The target is the catalytic domain of probable L,D-transpeptidase 3 from Mycobacterium tuberculosis.

Target sequence: VVGVASISQHTFTVSIDGVEEGPPPPLPAPHHRVHFGEDGVMPASMGRPEYPTPVGSYTVLSKERSVIMDSSSVGIPVDDPDGYRLSVDYAVRITSRGLYVHSAPWALPALGLENVSHGCISLSREDAEWYYNAVDIGDPVIVQ

The binder is an antibody Fv, starting as: VH: QITLKESGPTLVKPTQTLTLTCTFSGFSLNTVVVLLSWIRQPPGKALEWLASIDAVDFKYYNPSLKSRLTVTKDTSKNQVVLTMTNMDPVDTATYYCARFIWSSTSYWGQGTLVTVSS VL: DIQMTQSPSSLSTSVGDRVTITCRASQDIYRHLAWYQQKPGKAPKLLIYDASTLQSGVASRFSGSGSGTDFTFTISSLQPEDVATYFCQQRDKLPWTFGQGTKLEIK

Backbone model:
């Protein structure tokens, strides 16, 4: 299973055995496609310019149903008034420093349109769950 | 120190539009994981989430009330505003402003009672 | 919408007693559940989030457990200042929904 994040296109594209899997081609408005296991193109949101998602090739290191993420990753202490600590679901880790592909319900309006994260690859809950269940440790993830 | 304070009318007539303002301090609204939210509590009943807004102006509404609700913000004044149209006596409740982190902590204002009667 | 069913609706017990309150979700919410304390005329105060994580500054006699659909809130030794209404909130899906509450009194 190969995942490819396109920072400029705001997509995460999945292929299995060289075949793209995921949502089908878009239907005319108002019918927008969101399907599992067909075209492999998922709306995504990566890091905003202040916290860019680093370009490169990665492998899946671990999978966690849920993981704690906090503001220390962007230089804000958790006990600061602007600090935060939250649980994220369907987390697929691709760096030892804590870069993930994960469910991000807070980013839903931005998926496919703009990059709003602090570096992680944000997906809808349904797409993140699908990828989480499809991917294995060692599978490649490419950020471009 | 995080604070949130609700302000607006305490008495509204049926069919009128309610406008409530939440003024907050002690934190910045600078990330999408933070939601400024409006929640109400009718006397003796459970809390009901109404609407939320984030740093990039994404807005979330309770589907059962969406046609009546508008949430906006003014970051230069540290304010979030709720507008609710066509008020009815069943809308009598204490209205709270609260700061939520998704799936995490919350901080609440003291609330303001709004009575809807003729 | 996810329905939150809380029991008991009221409870009267003695200082020093162990208190247990339960909350059941109508569908799996994993561990995305919070517990609140509310005193008359006051805003809710968060005690526990993510089912079992104690909010900063909250006394260690309060605890929470559970995942999926069944959740439990416990006060290990009731104190006079714990008289309040307690309720749960699911944080798994919008709209966020709340339990009706458990009114806790001292005999």
């Amino acid at each position: 299973v190969v995942g490819v994040a396109s920072i400029s296109q705001h997509t995460f594209t999945v292929s299995i055995d060289g075949v793209e899997e995921g949502p089908p081609p878009p239907l005319p408005a108002p019918h927008h496609r969101v399907h599992f296991g067909e075209d492999g193109v998922m709306p995504a949101s990566m890091g905003r310019p202040e916290y860019p998602t680093p370009v490169g090739s990665y492998t899946v290191l671990s999978k966690e149903r849920s993981v704690i993420m906090d503001s220390s990753s962007v230089g804000i202490p958790v006990d600061d008034p602007d600090g935060y600590r939250l649980s994220v679901d369907y987390a697929v880790r691709i760096t030892s420093r804590g870069l993930y592909v994960h469910s991000a319900p807070w980013a839903l309006p931005a998926l496919g349109l703009e990059n709003v994260s602090h570096g992680c690859i944000s997906l809808s809950r349904e797409d993140a769950e699908w990828y989480y269940n499809a991917v294995d440790i060692g599978d490649p993830v490419i950020v471009q | 120190q995080i604070t949130l304070k609700e302000s607006g009318p305490t008495l509204v007539k049926p069919t009128q539009t309610l406008t409530l303002t939440c003024t907050f301090s002690g934190f910045s609204l600078n990330t999408v994981v933070v939601l400024l939210s409006w929640i109400r509590q009718p006397p003796g009943k459970a809390l009901e989430w109404l609407a939320s807004i984030d740093a990039v102006d994404f807005k979330y509404y309770n589907p059962s009330l969406k046609s009546r609700l508008t949430v906006t913000k003014d970051t230069s004044k540290n304010q979030v505003v709720l507008t609710m149209t066509n008020m009815d006596p069943v809308d009598t409740a204490t209205y709270y402003c609260a700061r939520f982190i998704w799936s995490s902590t919350s901080y609440w204002g003291q609330g303001t009672l709004v009575t809807v009667s003729s | 919408d996810i329905q939150m069913t809380q029991s008991p609706s009221s409870l009267s017990t003695s200082v020093g007693d162990r208190v247990t309150i339960t909350c059941r979700a109508s569908q799996d919410i994993y561990r995305h559940l919070a517990w609140y304390q509310q005193k008359p005329g006051k805003a809710p105060k968060l005690l526990i989030y993510d089912a079992s994580t104690l909010q900063s500054g909250v006394a260690s006699r309060f605890s929470g457990s559970g995942s999926g659909t069944d959740f439990t809130f416990t006060i290990s030794s009731l104190q006079p200042e714990d008289v309040a209404t307690y309720f749960c909130q699911q944080r798994d899906k919008l709209p966020w929904t709340f339990g009706q509450g458990t009114k806790l009194e001292i005999k």

The site combines a hydrophobic patch (Tyr84, Leu86, Pro105, Trp106) with polar and charged residues, including Asp82, Ser87, Asp89, Glu114 and Arg125. Binder residues are always marked heavy or light, and unmarked residues are the target's. Numbering runs sequentially along each chain.

All structures and effects on binding here are computed predictions, not measurements. Each candidate is built on, and compared with, the best so far, called the working design.

## Heavy 33 and 58

Does changing heavy valine 33 to tyrosine and heavy phenylalanine 58 to valine reduce affinity? Yes, predicted affinity decreases.

Heavy Tyr33 keeps valine's contacts with Tyr84, Leu86 and Trp106 and adds a hydrogen bond to His118. However, the smaller heavy Val58 touches Pro109 without reaching Ala110, and heavy Ser104 stops packing against Leu86. The lost packing may outweigh the new bond.

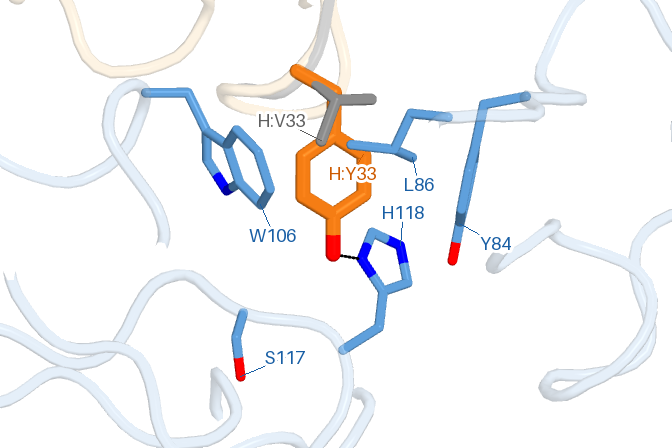
Heavy valine 33 to tyrosine near Tyr84, Trp106 and His118, with the old side chain gray, the new orange and target residues blue. These views use one predicted model apiece and draw its polar contacts as dashes; the text goes by what most predictions agree on, which may be fewer bonds.

## Heavy 30 and 103

After changing heavy asparagine 30 to serine and heavy serine 103 to asparagine, how well does the antibody bind? Better, the prediction says, and both edits enter the working design.

Heavy 30 bonds to Arg48 through its backbone with either side chain. Heavy Ser103 only grazed Ser87, whereas the longer asparagine hydrogen-bonds to that residue's backbone. Light Lys93 also loses its contact with Arg125, possibly easing repulsion between positive charges.

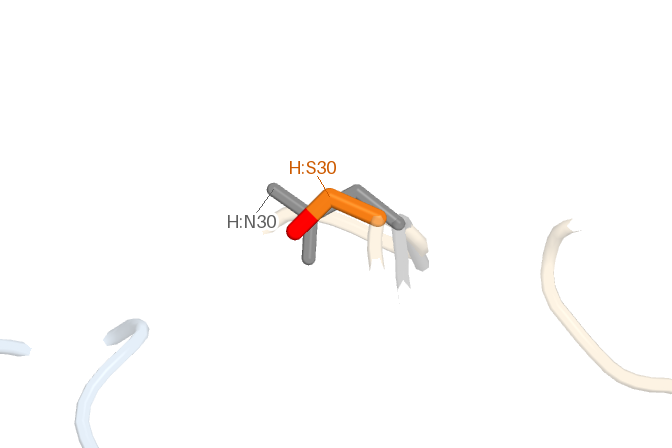
Heavy asparagine 30 to serine, with no target residue near enough to draw.

## Heavy 33 and light 30

Do heavy valine 33 to glycine and light tyrosine 30 to phenylalanine make a better or worse binder? A worse one, as modelled.

Without a side chain, heavy Gly33 loses Tyr84 and hardly reaches Leu86 or Trp106. Light Phe30 keeps its place against Arg65 and Ser66 and adds Asp89, so the uncovered hydrophobic patch is the likelier cause.

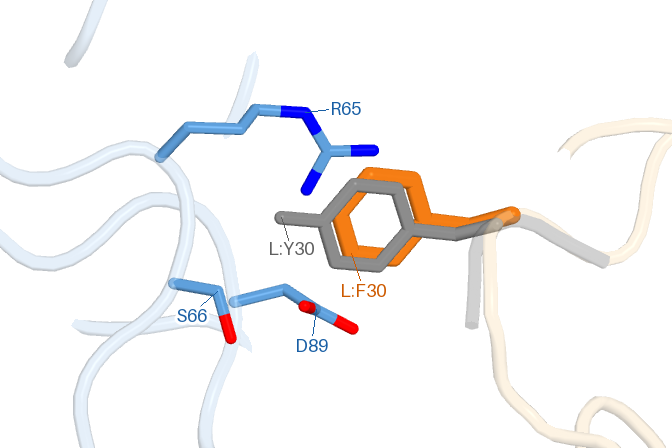
Light tyrosine 30 to phenylalanine beside Arg65, Ser66 and Asp89.

## Heavy 56 and 58

Does affinity fall with heavy valine 56 to arginine and heavy phenylalanine 58 to histidine? No, computed affinity rises, and both edits are kept.

Heavy Val56 had no steady partner, but arginine forms a salt bridge with Glu114 and lies against Val116. Heavy His58 retains Pro109 and trades Ala110 for a hydrogen bond to Glu114. Elsewhere, light Asp50 gains a bond to Ser87, while heavy Tyr60 loses one to the Trp106 backbone. Giving the glutamate complementary partners plausibly explains the gain.

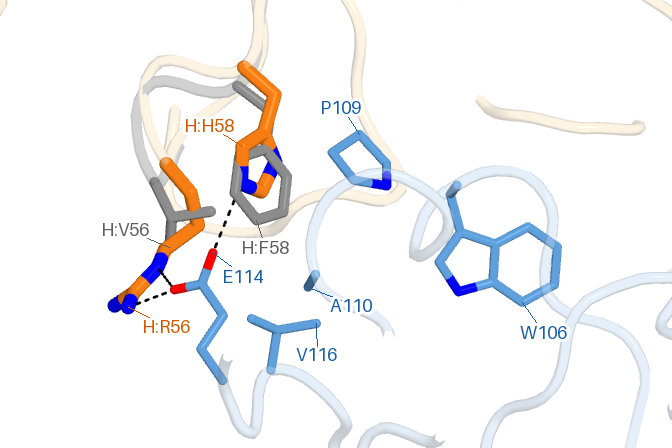
Heavy valine 56 to arginine and heavy phenylalanine 58 to histidine near Pro109, Glu114 and Val116.

## Heavy 54 and light 50

How does binding fare after heavy aspartate 54 to leucine and light aspartate 50 to histidine? It is expected to weaken.

Heavy 54 merely brushes Trp106 either way, so leucine finds little to bury itself against. Light His50 keeps the bond to Ser87 and adds packing there. Backbone bonds from heavy Ser28 to Asp82 and light Asp92 to Arg125 disappear as others form, leaving no clear explanation.

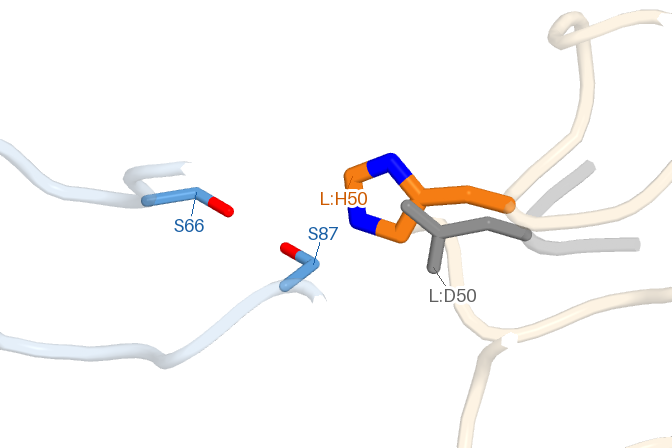
Light aspartate 50 to histidine beside Ser66 and Ser87.

## Light 30 and 32

Is the binder better or worse with light tyrosine 30 to phenylalanine and light histidine 32 to tyrosine? Neither: predicted binding is comparable, and the working design stands.

Light Phe30 rests on Arg65 and Ser66 as tyrosine did, suggesting the hydroxyl is dispensable. Light Tyr32 preserves histidine's bond to Asp89, adds one to Ser66 and packs against Ser87 and Asp89. These extra contacts bring no net benefit.

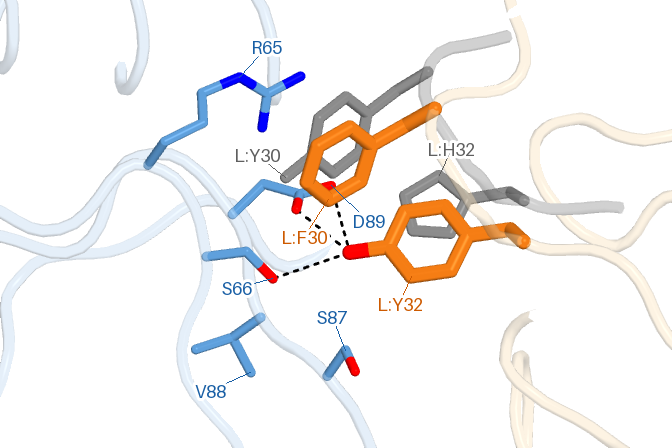
Light tyrosine 30 to phenylalanine and light histidine 32 to tyrosine near Arg65, Ser66, Ser87 and Asp89.

## Heavy 101 and 103

Do heavy isoleucine 101 to tryptophan and heavy asparagine 103 to tyrosine reduce affinity? No, modelled affinity increases, and both join the working design.

Heavy Trp101 offers a broader surface to the same partner, Tyr84. Heavy Tyr103 gives up the Ser87 backbone bond to pack against Leu86 and Trp106 and hydrogen-bond to Arg125. A ring with a polar tip seems suited to this border between hydrophobic and charged surface, though either edit could carry the gain.

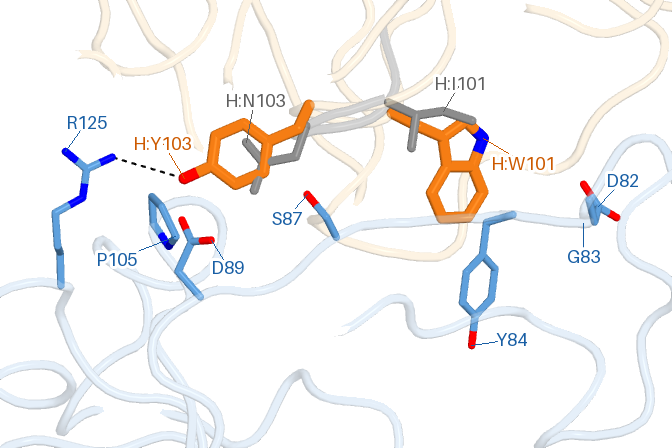
Heavy isoleucine 101 to tryptophan and heavy asparagine 103 to tyrosine near Tyr84, Ser87, Pro105 and Arg125.

## Heavy 33 and light 32

After heavy valine 33 to tyrosine and light histidine 32 to lysine, how well does this candidate bind? Less well, by prediction.

Heavy Tyr33 adds Tyr84 packing and bonds to His118, while light Lys32 turns the Asp89 hydrogen bond into a salt bridge. But heavy Ser28, heavy Ser30 and heavy Arg99 lose bonds to Asp82, Arg48 and Pro81, respectively. The bulky tyrosine may be displacing its neighbours.

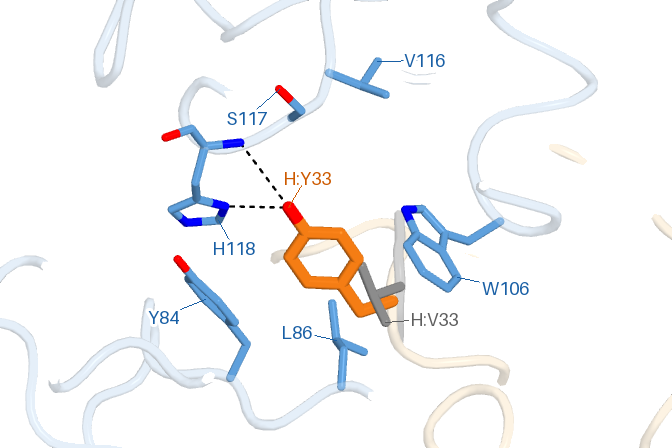
Heavy valine 33 to tyrosine among Tyr84, Leu86, Trp106 and His118.

## Heavy 101 and 102

Do heavy tryptophan 101 to leucine and heavy tryptophan 102 to isoleucine make a better or worse binder? A far worse one is predicted.

Heavy Leu101 still meets Tyr84 and adds Leu86, but heavy Ile102 loses Pro105 and holds only Trp106. Heavy Val32 also slips off Trp106, and heavy Tyr103 off Leu86. Smaller aliphatic groups apparently cannot replace the broad, flat rings.

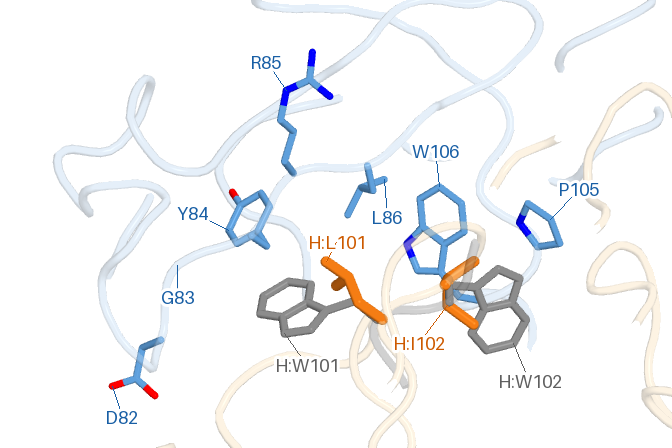
Heavy tryptophan 101 to leucine and heavy tryptophan 102 to isoleucine near Tyr84, Leu86, Pro105 and Trp106.

## Heavy 28 and 103

Does affinity drop with heavy serine 28 to asparagine and heavy tyrosine 103 to tryptophan? No, computed affinity holds steady, and neither edit is adopted.

Heavy Asn28 keeps serine's bonds to Asp82. Heavy Trp103 stays on Trp106 but exchanges Leu86 and Arg125 for bonds to Ser87 and packing that includes Asp89 and Pro105. It looks like an even trade.

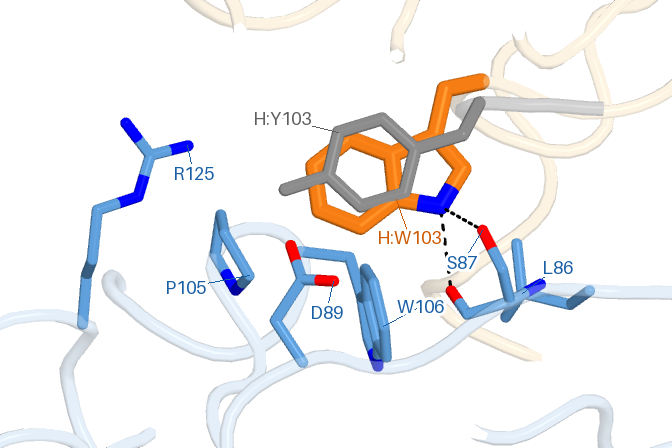
Heavy tyrosine 103 to tryptophan among Leu86, Ser87, Pro105, Trp106 and Arg125.

## Heavy 102 and light 49

How well does the antibody bind after heavy tryptophan 102 to methionine and light tyrosine 49 to tryptophan? Less well than before, as modelled.

Light 49, a framework position, goes from skimming Arg85 to resting against Ile68, Arg85 and Leu86. Heavy Met102, like isoleucine earlier, keeps Trp106 but loses Pro105. The new framework contacts seem unable to make up for that missing ring.

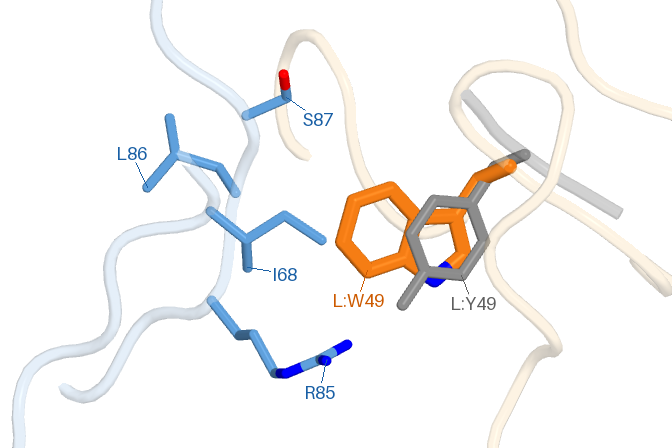
Light tyrosine 49 to tryptophan beside Ile68, Arg85 and Leu86.

## Heavy 102 and light 30

Is this a better or worse binder with heavy tryptophan 102 to methionine and light tyrosine 30 to glutamate? Far worse, by prediction.

The edits remove rings that covered Pro105 and Trp106 on one side and Arg65 and Ser66 on the other. Glutamate might look a natural partner for Arg65, but the antibody cannot be placed reliably on the target, so its new contacts are unknown.

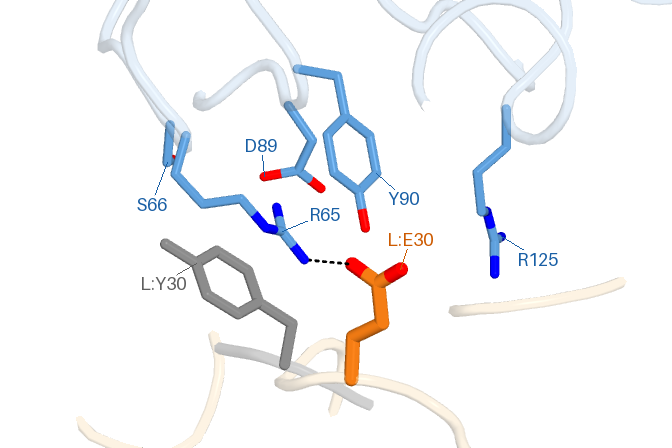
Light tyrosine 30 to glutamate with Arg65, Ser66 and Asp89.

## Heavy 32 and light 32

Do heavy valine 32 to isoleucine and light histidine 32 to lysine lower affinity? Yes, predicted affinity falls sharply.

Heavy Ile32 adds Ala107 to valine's contacts with Trp106 and Val116, and light Lys32 again forms a salt bridge with Asp89. Yet hydrogen bonds vanish elsewhere, including heavy His58 to Glu114 and heavy Arg99 to Pro81. The fit may have shifted, though the contacts hardly explain so large a drop.

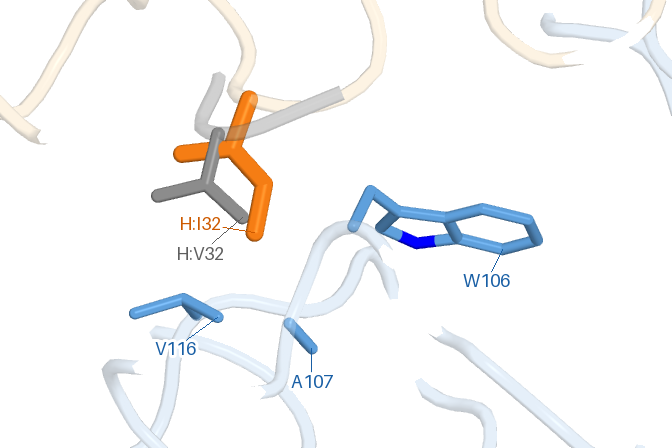
Heavy valine 32 to isoleucine beside Trp106, Ala107 and Val116.

## Heavy 58 and 101

After heavy histidine 58 to tyrosine and heavy tryptophan 101 to isoleucine, how strong is binding? It is expected to be weaker.

Heavy Tyr58 preserves the Pro109 and Glu114 contacts and adds Ala110. Heavy Ile101 still touches Tyr84, but heavy Arg99 loses Pro81 and heavy Tyr103 loses Leu86. Both losses also accompanied heavy Leu101, hinting that tryptophan helps position this loop.

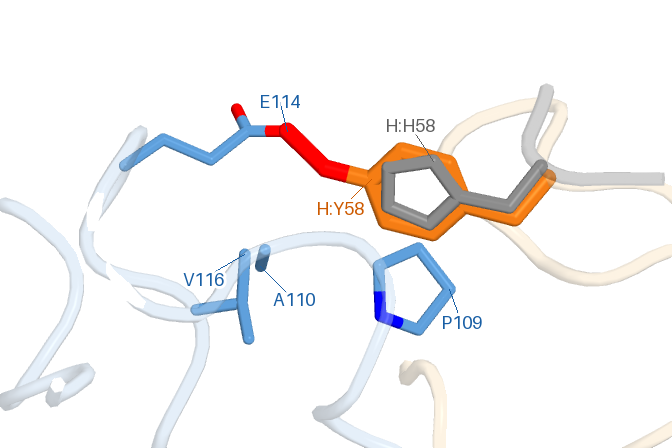
Heavy histidine 58 to tyrosine near Pro109, Ala110 and Glu114.

## Light 50 and 92

Do light aspartate 50 to leucine and light aspartate 92 to serine improve or worsen the binder? They worsen its computed binding.

Light Leu50 touches Ser87 but cannot reproduce aspartate's hydrogen bond. Light Ser92 still bonds to Arg125, but without the salt bridge. Both edits remove a carboxylate facing a polar or positive partner, a plausible source of the loss.

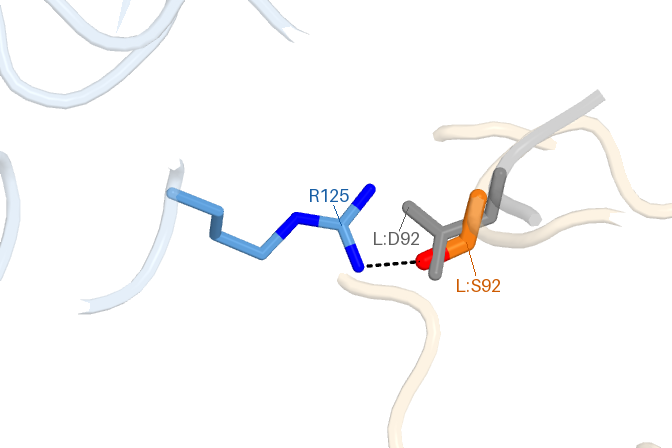
Light aspartate 92 to serine beside Arg125.

## Heavy 32 and 58

Does affinity decrease with heavy valine 32 to histidine and heavy histidine 58 to asparagine? Yes, a large decrease is predicted.

Heavy Val32 sat against Trp106 and Val116, while heavy His58 engaged Pro109 and Glu114. A larger, polar histidine may fit poorly in valine's hydrophobic spot, but no trustworthy arrangement of the complex emerges to check that idea.

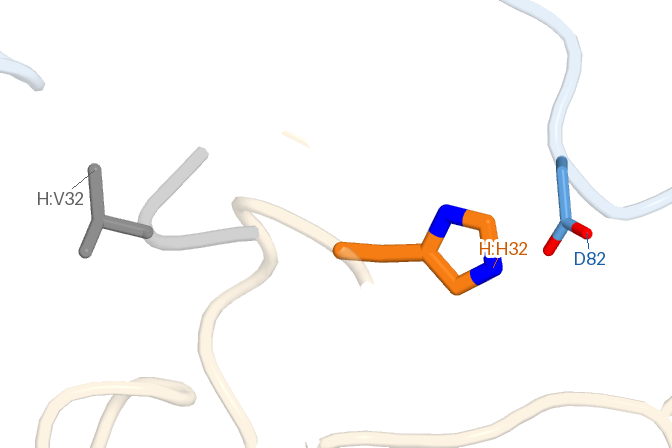
Heavy valine 32 to histidine near Asp82, with the old binder laid onto the new pose.

## Heavy 27 and 56

How well does the antibody bind after heavy phenylalanine 27 to lysine and heavy arginine 56 to methionine? Far less well, as modelled.

Heavy Lys27 settles against Pro81, which phenylalanine only grazed. Heavy Met56 reaches Val116 but, being neutral, forfeits the salt bridge to Glu114. That points to the charge mattering, although the paired edit and shifts around Asp82 could contribute.

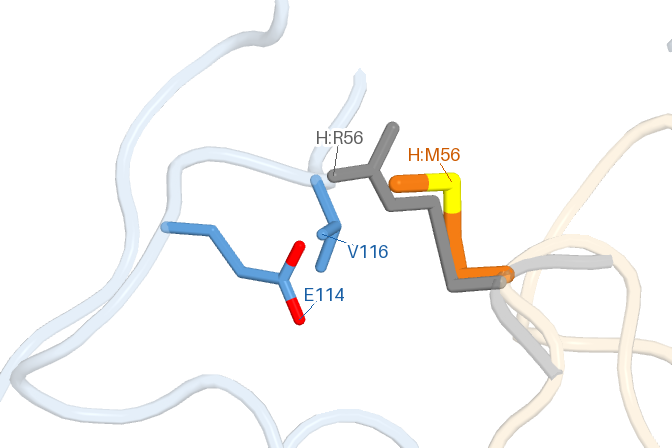
Heavy arginine 56 to methionine beside Glu114 and Val116.

## Heavy 30 and 32

Do heavy serine 30 to asparagine and heavy valine 32 to isoleucine give a better or worse binder? A worse one is expected.

Heavy Asn30 keeps the backbone bond to Arg48, and heavy Ile32 again adds Ala107. Meanwhile heavy Tyr103 and heavy Ser104 come off Leu86, and heavy Arg99 loses Pro81. Even one extra carbon at heavy 32 may disturb the fit, though isoleucine is never tested alone.

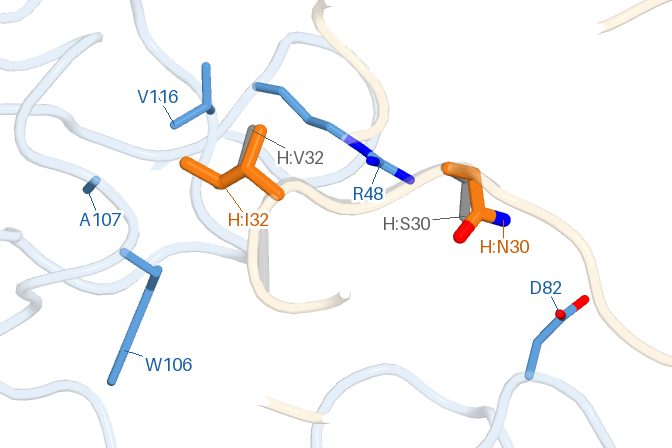
Heavy serine 30 to asparagine and heavy valine 32 to isoleucine near Arg48, Trp106, Ala107 and Val116.

## What the target wants

The best design carries heavy Ser30, heavy Arg56, heavy His58, heavy Trp101 and heavy Tyr103. It is predicted to bind far better than the start, with a confidently modelled interface.

Its sequence: VH: QITLKESGPTLVKPTQTLTLTCTFSGFSLSTVVVLLSWIRQPPGKALEWLASIDARDHKYYNPSLKSRLTVTKDTSKNQVVLTMTNMDPVDTATYYCARFWWYSTSYWGQGTLVTVSS VL: DIQMTQSPSSLSTSVGDRVTITCRASQDIYRHLAWYQQKPGKAPKLLIYDASTLQSGVASRFSGSGSGTDFTFTISSLQPEDVATYFCQQRDKLPWTFGQGTKLEIK

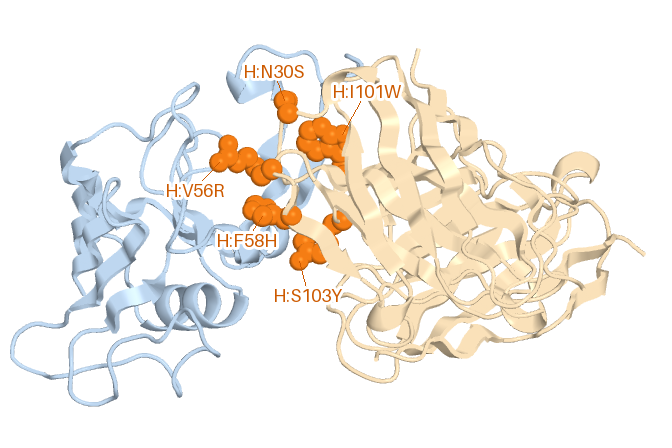
The final complex, with the target pale blue, the binder pale orange and side chains that differ from the start as orange spheres.

Because edits come in pairs, lessons about single positions are inferences. Over the hydrophobic patch, the predictions favor large aromatics in the third heavy-chain binding loop: heavy Trp101 on Tyr84, heavy Trp102 on Pro105 and Trp106, and tyrosine or tryptophan at heavy 103. Beside them, they favor compact valines at heavy 32 and 33.

Around that core, they favor complementary partners: heavy Arg56 and heavy His58 for Glu114, light Asp92 for Arg125, light Asp50 for Ser87, histidine or tyrosine at light 32 for Asp89, and a ring at light 30 against Arg65.

They disfavor shrinking the tryptophans, resizing the valines, neutralizing the salt bridges and placing lysine at light 32. An added local contact often comes with losses elsewhere, so the predictions reward it only when the interface as a whole still fits.